Designing an antibody Fv against GldC

This site on GldC, a gliding motility protein from Chitinophagaceae, posed a problem of mixed charge. Its helices and loops placed carboxylates close to lysines and an arginine, with few greasy side chains between them. A binder had to cover polar groups while compensating them for the water they lost.

Target sequence: MHKSTISIDVVLDDNKVPDHISWKASDSSADDAQAAKAMMVAFWDSADKSALRMDLWTKDMMVDEMGDFFYQTLSSMSDTLKRATNYGDLAEDLKAFSKTFNEKFRAKQIAENKAD

Starting Fv: VH: QVQLQQSDAELVKPGASVKISCKASGYKNKNYQIHWVKQKPEQGLEWIGYINVEYGRTKYNEKFKGKATLTADKSSSTAYMQLNSLTSEDSAVYFCKMYIFDYWGQGTTLTVSS VL: DIVMTQSQKFMSTSLGNRVSVTCKASQNVNMNVAWFQQKPGQSPKTLIYSADMRASGVPDRFTGSGSGTDFTLTINNVQSEDLAEYFCQQSHSLPYTFGGGTKLEIK

Modelled complex:
């Protein structure tokens, strides 16, 4: 039996907007907390059959960073799905969507930045 | 179109300081980063650091701490890089770049000569 | 710092051929690799982002592949305008670092 602790600190500004996010794992060899500009955490409550989510990001998180964060998260979820279920075809579908999302996100950013 | 316009080439003496500018135009978002990259002749590229133009937050490559200082003027959408205590090793072309997208400045050539 | 190594500094080829430029990271960088093209006297231009995604306006003959530590830029049907230097860059962790570059010559 082994206990592992993950600590997340969120510093809020006067408007209750995250200004800084840091995290640390007790089993990590790193001595210092790690900074993050965004986080997505989900807890599966099997009694209620629902996910409790905590999605936070700092005020200087950029829109294109957010797109990249979503892309990489979706891609990582495909790997997790394969490991957890061994449904390789569904995992590949999710991976393929992550790439489509990334392309569409960038196209939208480019289109929004062209002058009228 | 998004454009990054850098200040003109500089010829300076050792020990002086220089301030290179990078003006962004045509970008709709105010929350963006300007990255600075050094290129010496016949050598690779080195990442110097970035500044978030809206919030003024910076990150530096440790190699350039003390050498480079990044600032920004949000109202004019202009980022600045000051290089201090110049030596011949600082002679290079310096580029500004907007994060992720293919928006590069034209480059600013710095020549440090006695 | 993560070292990005492009083992070939020069490559020579003929029009219409296929060439591959390689880049090796000193540690895992996932898919956080970009490829840039730089012609003499010009700023770099992004060809590939996220290891295998083509930037807007980049011809289909440019493809990126790889993940983790080994990355490849492939140029199919080489054209005369592909005479340039090619750099990889990792954006996985600070400081961001570039490969040393590969100059492509066309005979």
């Amino acid at each position: 039996m082994h206990k592992s602790t993950i600590s997340i600190d969120v510093v809020l500004d006067d408007n209750k907007v995250p200004d800084h996010i840091s995290w640390k794992a007790s089993d990590s060899s790193a001595d210092d907390a790690q900074a993050a500009k965004a986080m997505m955490v989900a807890f599966w409550d099997s009694a209620d059959k629902s996910a409790l989510r905590m999605d936070l990001w700092t005020k200087d998180m950029m829109v294109d960073e957010m797109g990249d964060f979503f892309y990489q998260t979706l891609s990582s979820m495909s790997d997790t799905l394969k490991r957890a279920t061994n449904y390789g075809d569904l995992a590949e579908d999710l991976k393929a969507f992550s790439k489509t999302f990334n392309e569409k996100f960038r196209a939208k950013q480019i289109a929004e930045n062209k002058a009228d | 179109q998004v454009q990054l316009q850098q200040s003109d080439a500089e010829l300076v003496k050792p020990g002086a300081s220089v301030k290179i500018s990078c003006k962004a135009s045509g970008y709709k978002n105010k929350n963006y980063q300007i990255h600075w990259v050094k290129q010496k002749p016949e050598q690779g590229l080195e990442w110097i650091g970035y500044i978030n133009v809206e919030y003024g937050r910076t990150k530096y490559n440790e190699k350039f701490k003390g050498k480079a200082t990044l600032t920004a003027d949000k109202s004019s959408s202009t980022a600045y890089m000051q290089l201090n205590s110049l030596t011949s090793e600082d002679s290079a072309v310096y580029f500004c770049k907007m994060y992720i997208f293919d928006y590069w400045g034209q480059g600013t050539t710095l020549t440090v000569s006695s | 710092d993560i070292v990005m190594t492009q083992s070939q500094k020069f490559m020579s080829t003929s029009l219409g051929n296929r060439v591959s430029v390689t880049c090796k990271a000193s540690q895992n960088v996932n898919m956080n690799v970009a490829w840039f093209q730089q012609k003499p006297g010009q700023s770099p231009k992004t060809l590939i982002y996220s290891a295998d995604m083509r930037a807007s306006g980049v011809p289909d003959r440019f493809t990126g592949s790889g993940s983790g530590t080994d990355f490849t830029l492939t140029i199919n049907n080489v054209q005369s305008e592909d005479l340039a230097e090619y750099f990889c860059q990792q954006s996985h962790s600070l400081p961001y670092t570039f490969g040393g570059g590969t100059k492509l010559e066309i005979k």

All structures and binding changes here were computed, and none was measured. Numbering is sequential along each chain. Binder residues carry VH or VL, and unprefixed residues belong to the target. Each round was compared with the parent, the best design up to that point.

Round 1. VH Y103→A / VL N32→L / VL D52→N sharply reduced predicted binding. In the parent, VL N32 hydrogen-bonded to Q72 and VL D52 formed a salt bridge with K99, while VH Y103 made no lasting contact. Leucine cannot supply that hydrogen bond and asparagine lacks the charge, but the variant had no reliable pose to show which mattered.

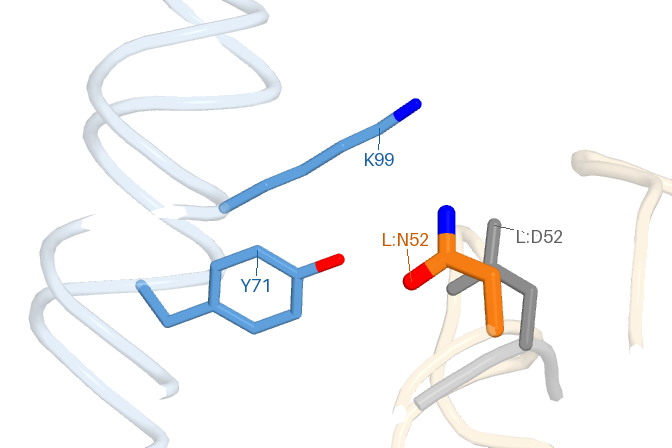
VL D52→N near target Y71 and K99, with the old side chain gray, the new one orange and target residues blue. Only one of the repeated predictions is pictured each time, with dashes for its possible hydrogen bonds; the text goes by what most predictions agree on, which may be fewer bonds.

Round 2. VL M53→Q improved predicted binding and became the parent. The CDR-L2 methionine had rested against K99 and E103. Glutamine kept the K99 packing and hydrogen-bonded to the K99 backbone and to N102, which also gained a bond from VL S50. An amide of similar length apparently suited this polar stretch of helix better than a thioether.

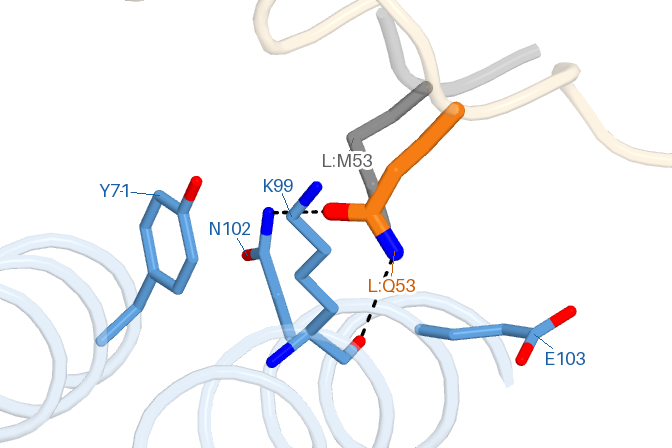
VL M53→Q with target Y71, K99, N102 and E103.

Round 3. VL N30→Q left predicted binding essentially unchanged and was not kept. The CDR-L1 asparagine had no steady partner, and the longer glutamine only grazed Q72.

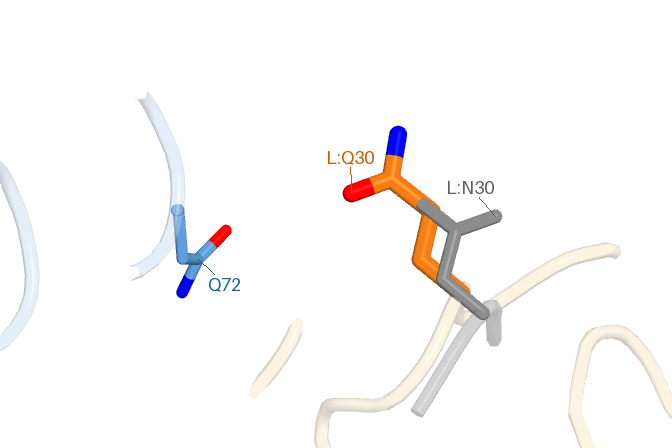
VL N30→Q beside target Q72.

Round 4. With VH N29→Q / VH Y55→L / VL Q53→R, predicted affinity fell steeply, and no dependable pose emerged. VH N29 had been peripheral, but VH Y55 had covered K59 and D60 and bonded to the K59 backbone. Arginine at VL 53 would also bring positive charge toward K99, although the mutations could not be separated.

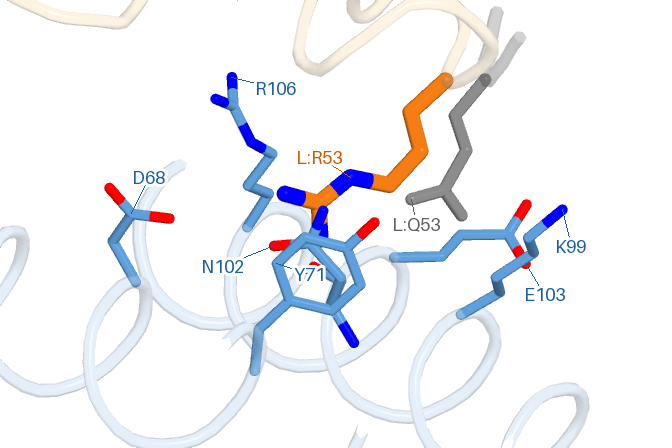
VL Q53→R laid onto the parent's pose, with target K99, N102, E103 and R106.

Round 5. VH G26→T / VL D52→W / VL Q53→A made the modelled interface deteriorate badly. VH G26 had only brushed N113, whereas the VL mutations removed the charge paired with K99 and the amide bonded to K99 and N102. That loss was a plausible cause, but the variant could not be placed with confidence.

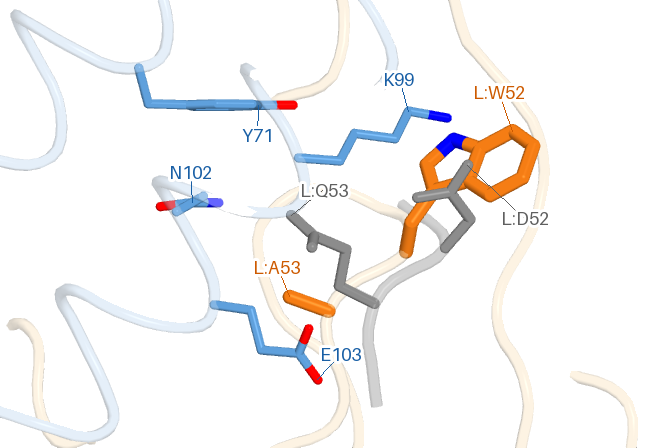
VL Q53→A / VL D52→W laid onto the parent's pose, with target Y71, K99, N102 and E103.

Round 6. Predicted binding was much weaker with VH Y27→N / VH K28→R / VH Y103→F. The CDR-H1 tyrosine had packed against N113, which asparagine scarcely reached, and VH 103 lost its faint contacts with I110 and N113. VH R28 kept the backbone bond to N113 and added contacts with E112, evidently without compensating.

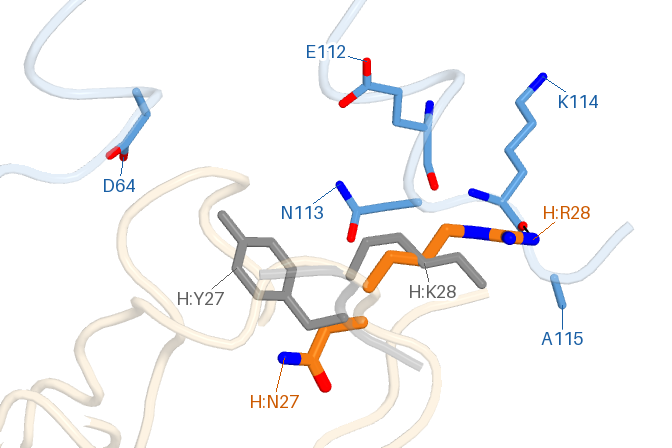
VH K28→R / VH Y27→N near target E112 and N113.

Round 7. VH F101→L made no appreciable difference to predicted affinity, so the parent stayed. The CDR-H3 phenylalanine had touched D64, R106, Q109 and I110, while leucine retained only R106 and Q109. A smaller nonpolar side chain seemed sufficient.

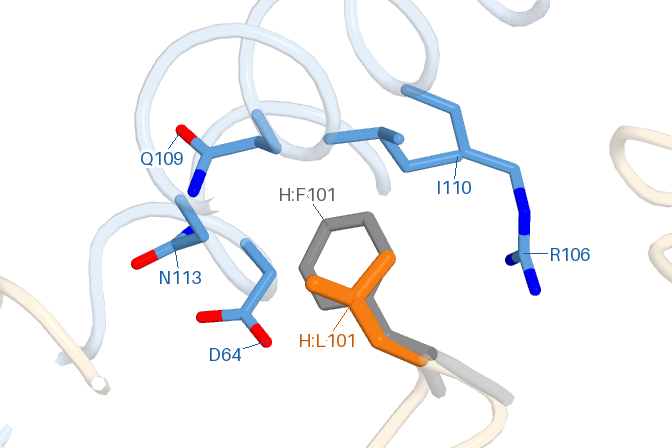
VH F101→L among target D64, R106, Q109 and I110.

Round 8. VH Y55→F / VH I100→Q / VH F101→L gave stronger predicted binding, and all three were carried forward. VH F55 still covered K59 and D60, without the tyrosine's hydrogen bond. VH Q100 kept the contact with D64 but left R106, and VH L101 behaved as before. Since leucine alone had been neutral, the gain probably involved the other mutations, perhaps through a more polar neighbour for D64.

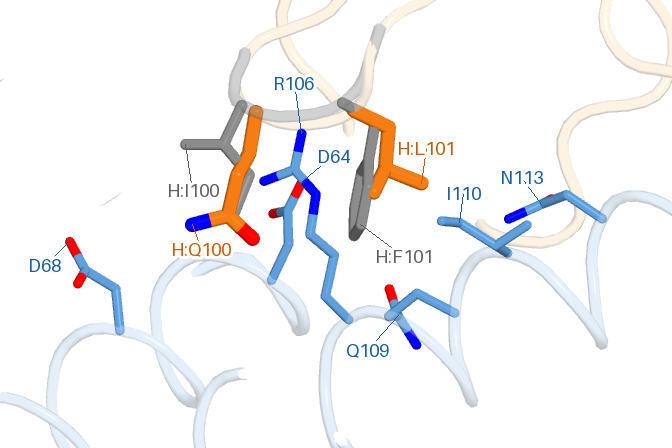
VH F101→L / VH I100→Q with target D64, D68, R106 and Q109.

Round 9. VH F55→D / VH R57→D / VH Y103→M greatly reduced predicted binding and left the pose uncertain. In CDR-H2, VH F55 had packed on K59 and D60, and VH R57 had formed salt bridges with D19 and D60. Aspartates facing those carboxylates would probably be repelled. VH Y103 had made only marginal contacts.

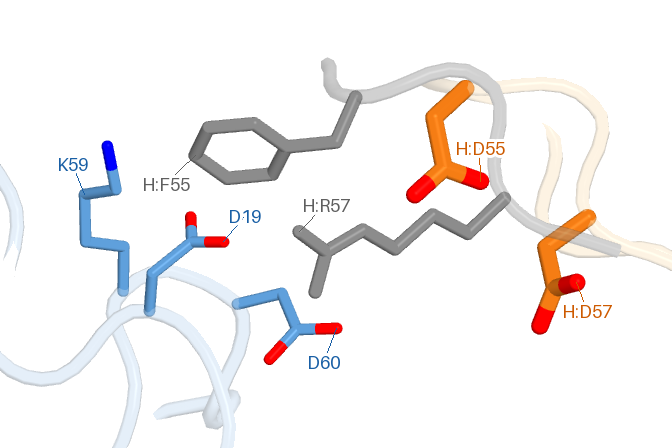
VH R57→D / VH F55→D near target D19, K59 and D60.

Round 10. The modelled interface deteriorated severely with VH Y27→F / VH N52→V / VL N32→Q. The original residues had, respectively, packed on N113, skimmed D60 and M62, and hydrogen-bonded to Q72. These were modest chemical changes, and without a trustworthy pose the contacts offered no explanation.

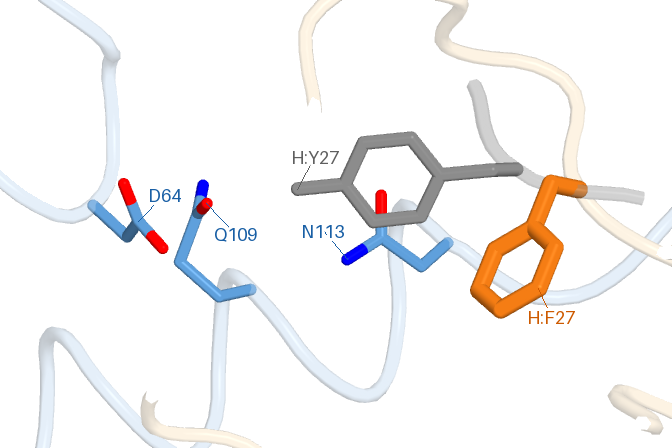
VH Y27→F with target D64, Q109 and N113.

Round 11. VH F55→H lowered predicted affinity sharply. Histidine packed on K59 and bonded to its backbone, as tyrosine once had, but lost the packing on D60. VH N31 also stopped packing on D60, and VH L101 left Q109. Covering both K59 and D60 with a larger ring appeared to matter more than the hydrogen bond.

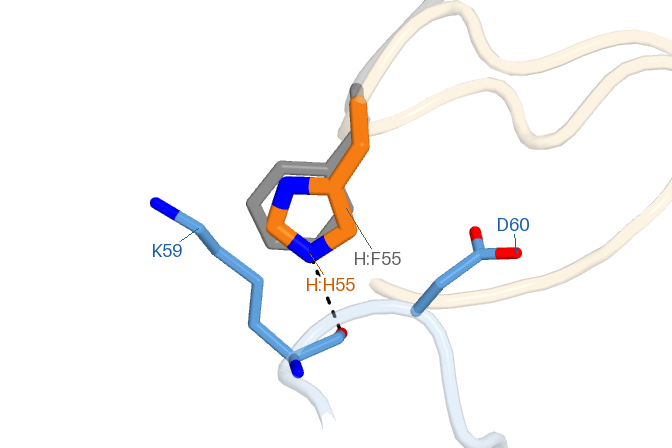
VH F55→H beside target K59 and D60.

Round 12. VH L101→R made predicted binding far weaker. Arginine gained a salt bridge with D64 and a hydrogen bond to Q109, but gave up leucine's packing on R106. VH K28 also lost packing on N113, and VH Y99 on D64. Since phenylalanine and leucine both served here, the cost may have come from confining a charge near R106.

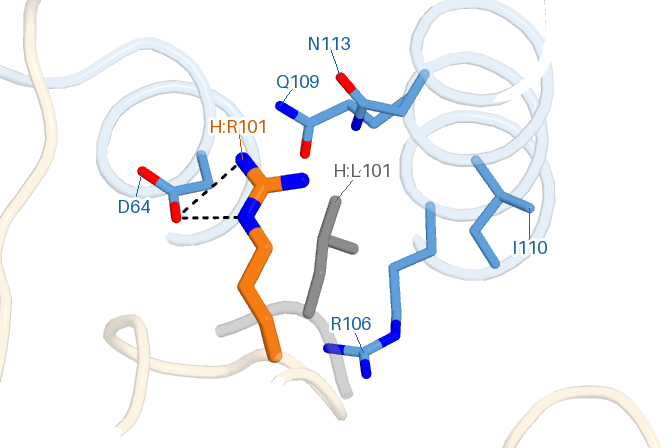
VH L101→R among target D64, R106 and Q109.

Round 13. Predicted affinity fell a long way with VH Y27→Q. Glutamine hardly touched N113, where the ring had packed, and VH K28 lost its hold on E112 and N113. New bonds to N113 from VH Q1 and VH Y103 did not make up for this. The tyrosine may have been positioning CDR-H1 against the helix end.

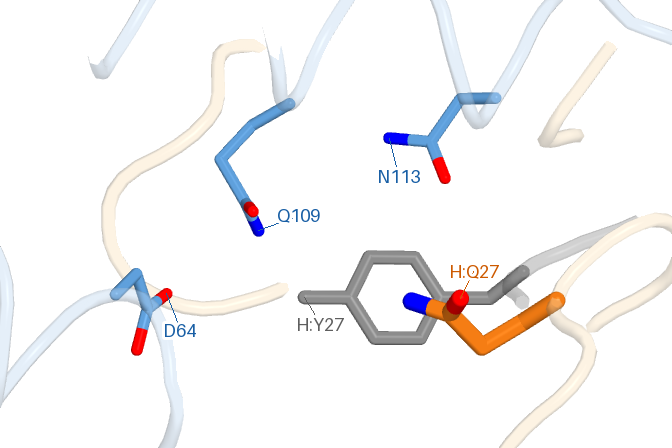
VH Y27→Q near target D64, Q109 and N113.

Round 14. VH N29→S / VL N32→Y / VL D52→E reduced predicted binding heavily. VL Y32 kept a bond to Q72 and added one to D68, and VL E52 preserved the K99 salt bridge. Serine lost only slight contacts with V63 and Q109, and VL S50 came off Y71. These contacts did not account for so large a drop.

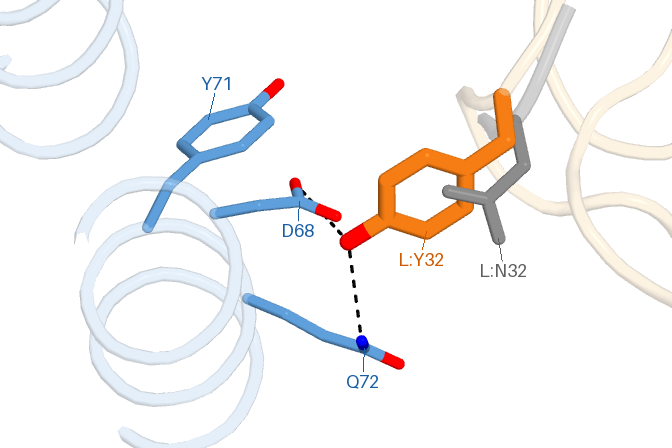
VL N32→Y with target D68, Y71 and Q72.

Round 15. VH F55→P caused a major deterioration of the modelled interface, leaving no credible pose. Proline removed the ring that had covered K59 and D60, and its constrained backbone may also have distorted CDR-H2.

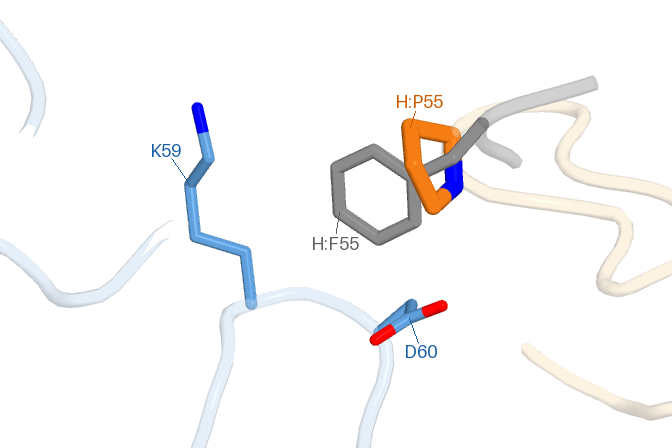
VH F55→P near target K59 and D60.

Round 16. For VH F55→L / VH Y99→F / VL Y49→F, predicted binding was far weaker and the pose unresolved. VH Y99 had lain against M62, D64 and E65, and the framework residue VL Y49 against R106. Both lost hydroxyls in polar surroundings while VH 55 lost its ring, so no single cause stood out.

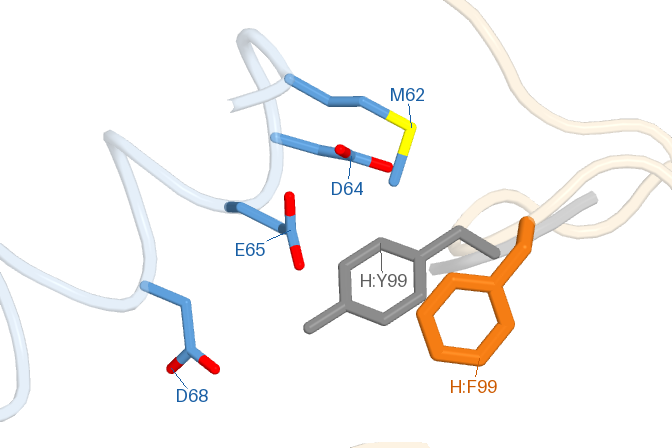
VH Y99→F with target M62, D64, E65 and D68.

Round 17. With VH Q33→E / VH Q100→R / VL Y96→F, predicted affinity rose, and this became the parent. VH E33 kept its packing on M62 and gained a salt bridge with K37, despite lying near E65. VH R100 still touched D64, and added a salt bridge with D68 and a backbone bond to R106. VL 96 had no steady contact either way. Charge pairing was the likely benefit, though no mutation was tested alone.

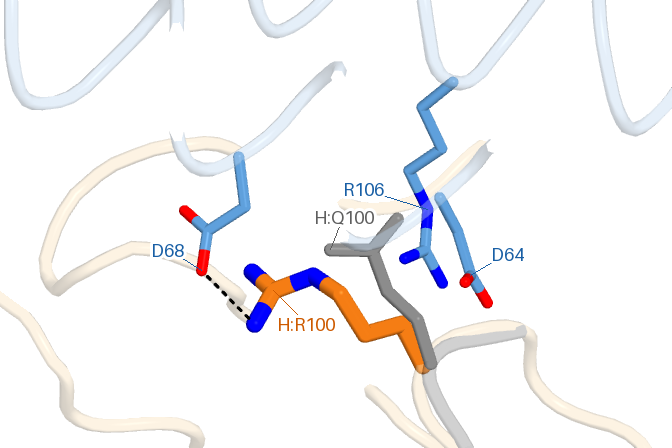
VH Q100→R with target D64, D68 and R106.

Round 18. VH R100→I / VH L101→F / VL Q53→M reduced predicted binding and was not kept. Restoring these starting residues removed the D68 salt bridge and the hydrogen bonds from VL 53 to K99 and N102. Isoleucine and phenylalanine both contacted D64, and methionine still packed on K99 and N102, but that apparently did not replace the polar pairing.

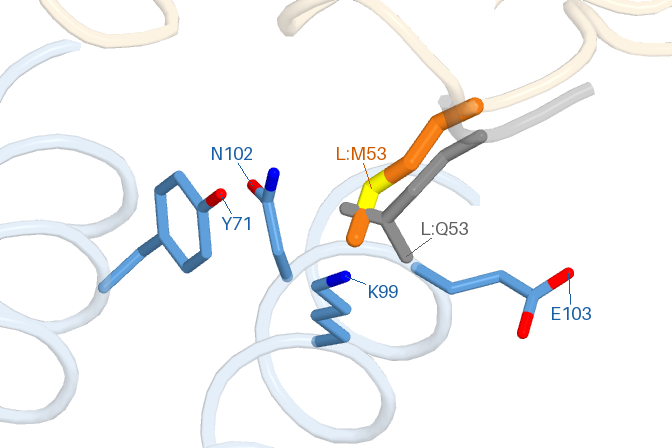
VL Q53→M with target Y71, K99, N102 and E103.

The best design came from round 17, with a confidently modelled interface and much stronger predicted binding than the start. It carried VH Q33→E / VH Y55→F / VH I100→R / VH F101→L / VL M53→Q / VL Y96→F.

Final Fv: VH: QVQLQQSDAELVKPGASVKISCKASGYKNKNYEIHWVKQKPEQGLEWIGYINVEFGRTKYNEKFKGKATLTADKSSSTAYMQLNSLTSEDSAVYFCKMYRLDYWGQGTTLTVSS VL: DIVMTQSQKFMSTSLGNRVSVTCKASQNVNMNVAWFQQKPGQSPKTLIYSADQRASGVPDRFTGSGSGTDFTLTINNVQSEDLAEYFCQQSHSLPFTFGGGTKLEIK

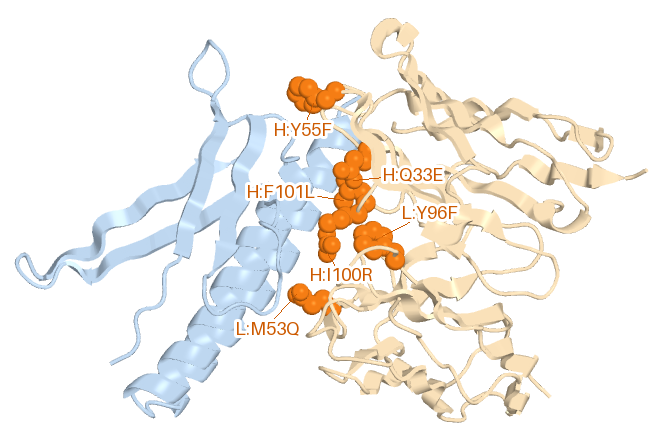
The final complex, with the target pale blue, the binder pale orange and side chains that differ from the start as orange spheres.

The predictions favored packing at VH Y27 against N113, VH F55 over K59 and D60, and a nonpolar VH 101 beside Q109, along with an amide at VL 53 for N102 and the K99 backbone. Less directly, since these were changed only in groups, they favored matched charges: VH E33 for K37, VH R57 for D19 and D60, VH R100 for D68, and VL D52 for K99. The best model also retained VH Y99 on M62, VL Y49 on R106 and VL N32 bonded to Q72. The predictions argued against glutamine at VH 27, histidine or proline at VH 55, and arginine at VH 101. New hydrogen bonds or salt bridges did not help predicted binding in the single mutations that gave up packing at those positions.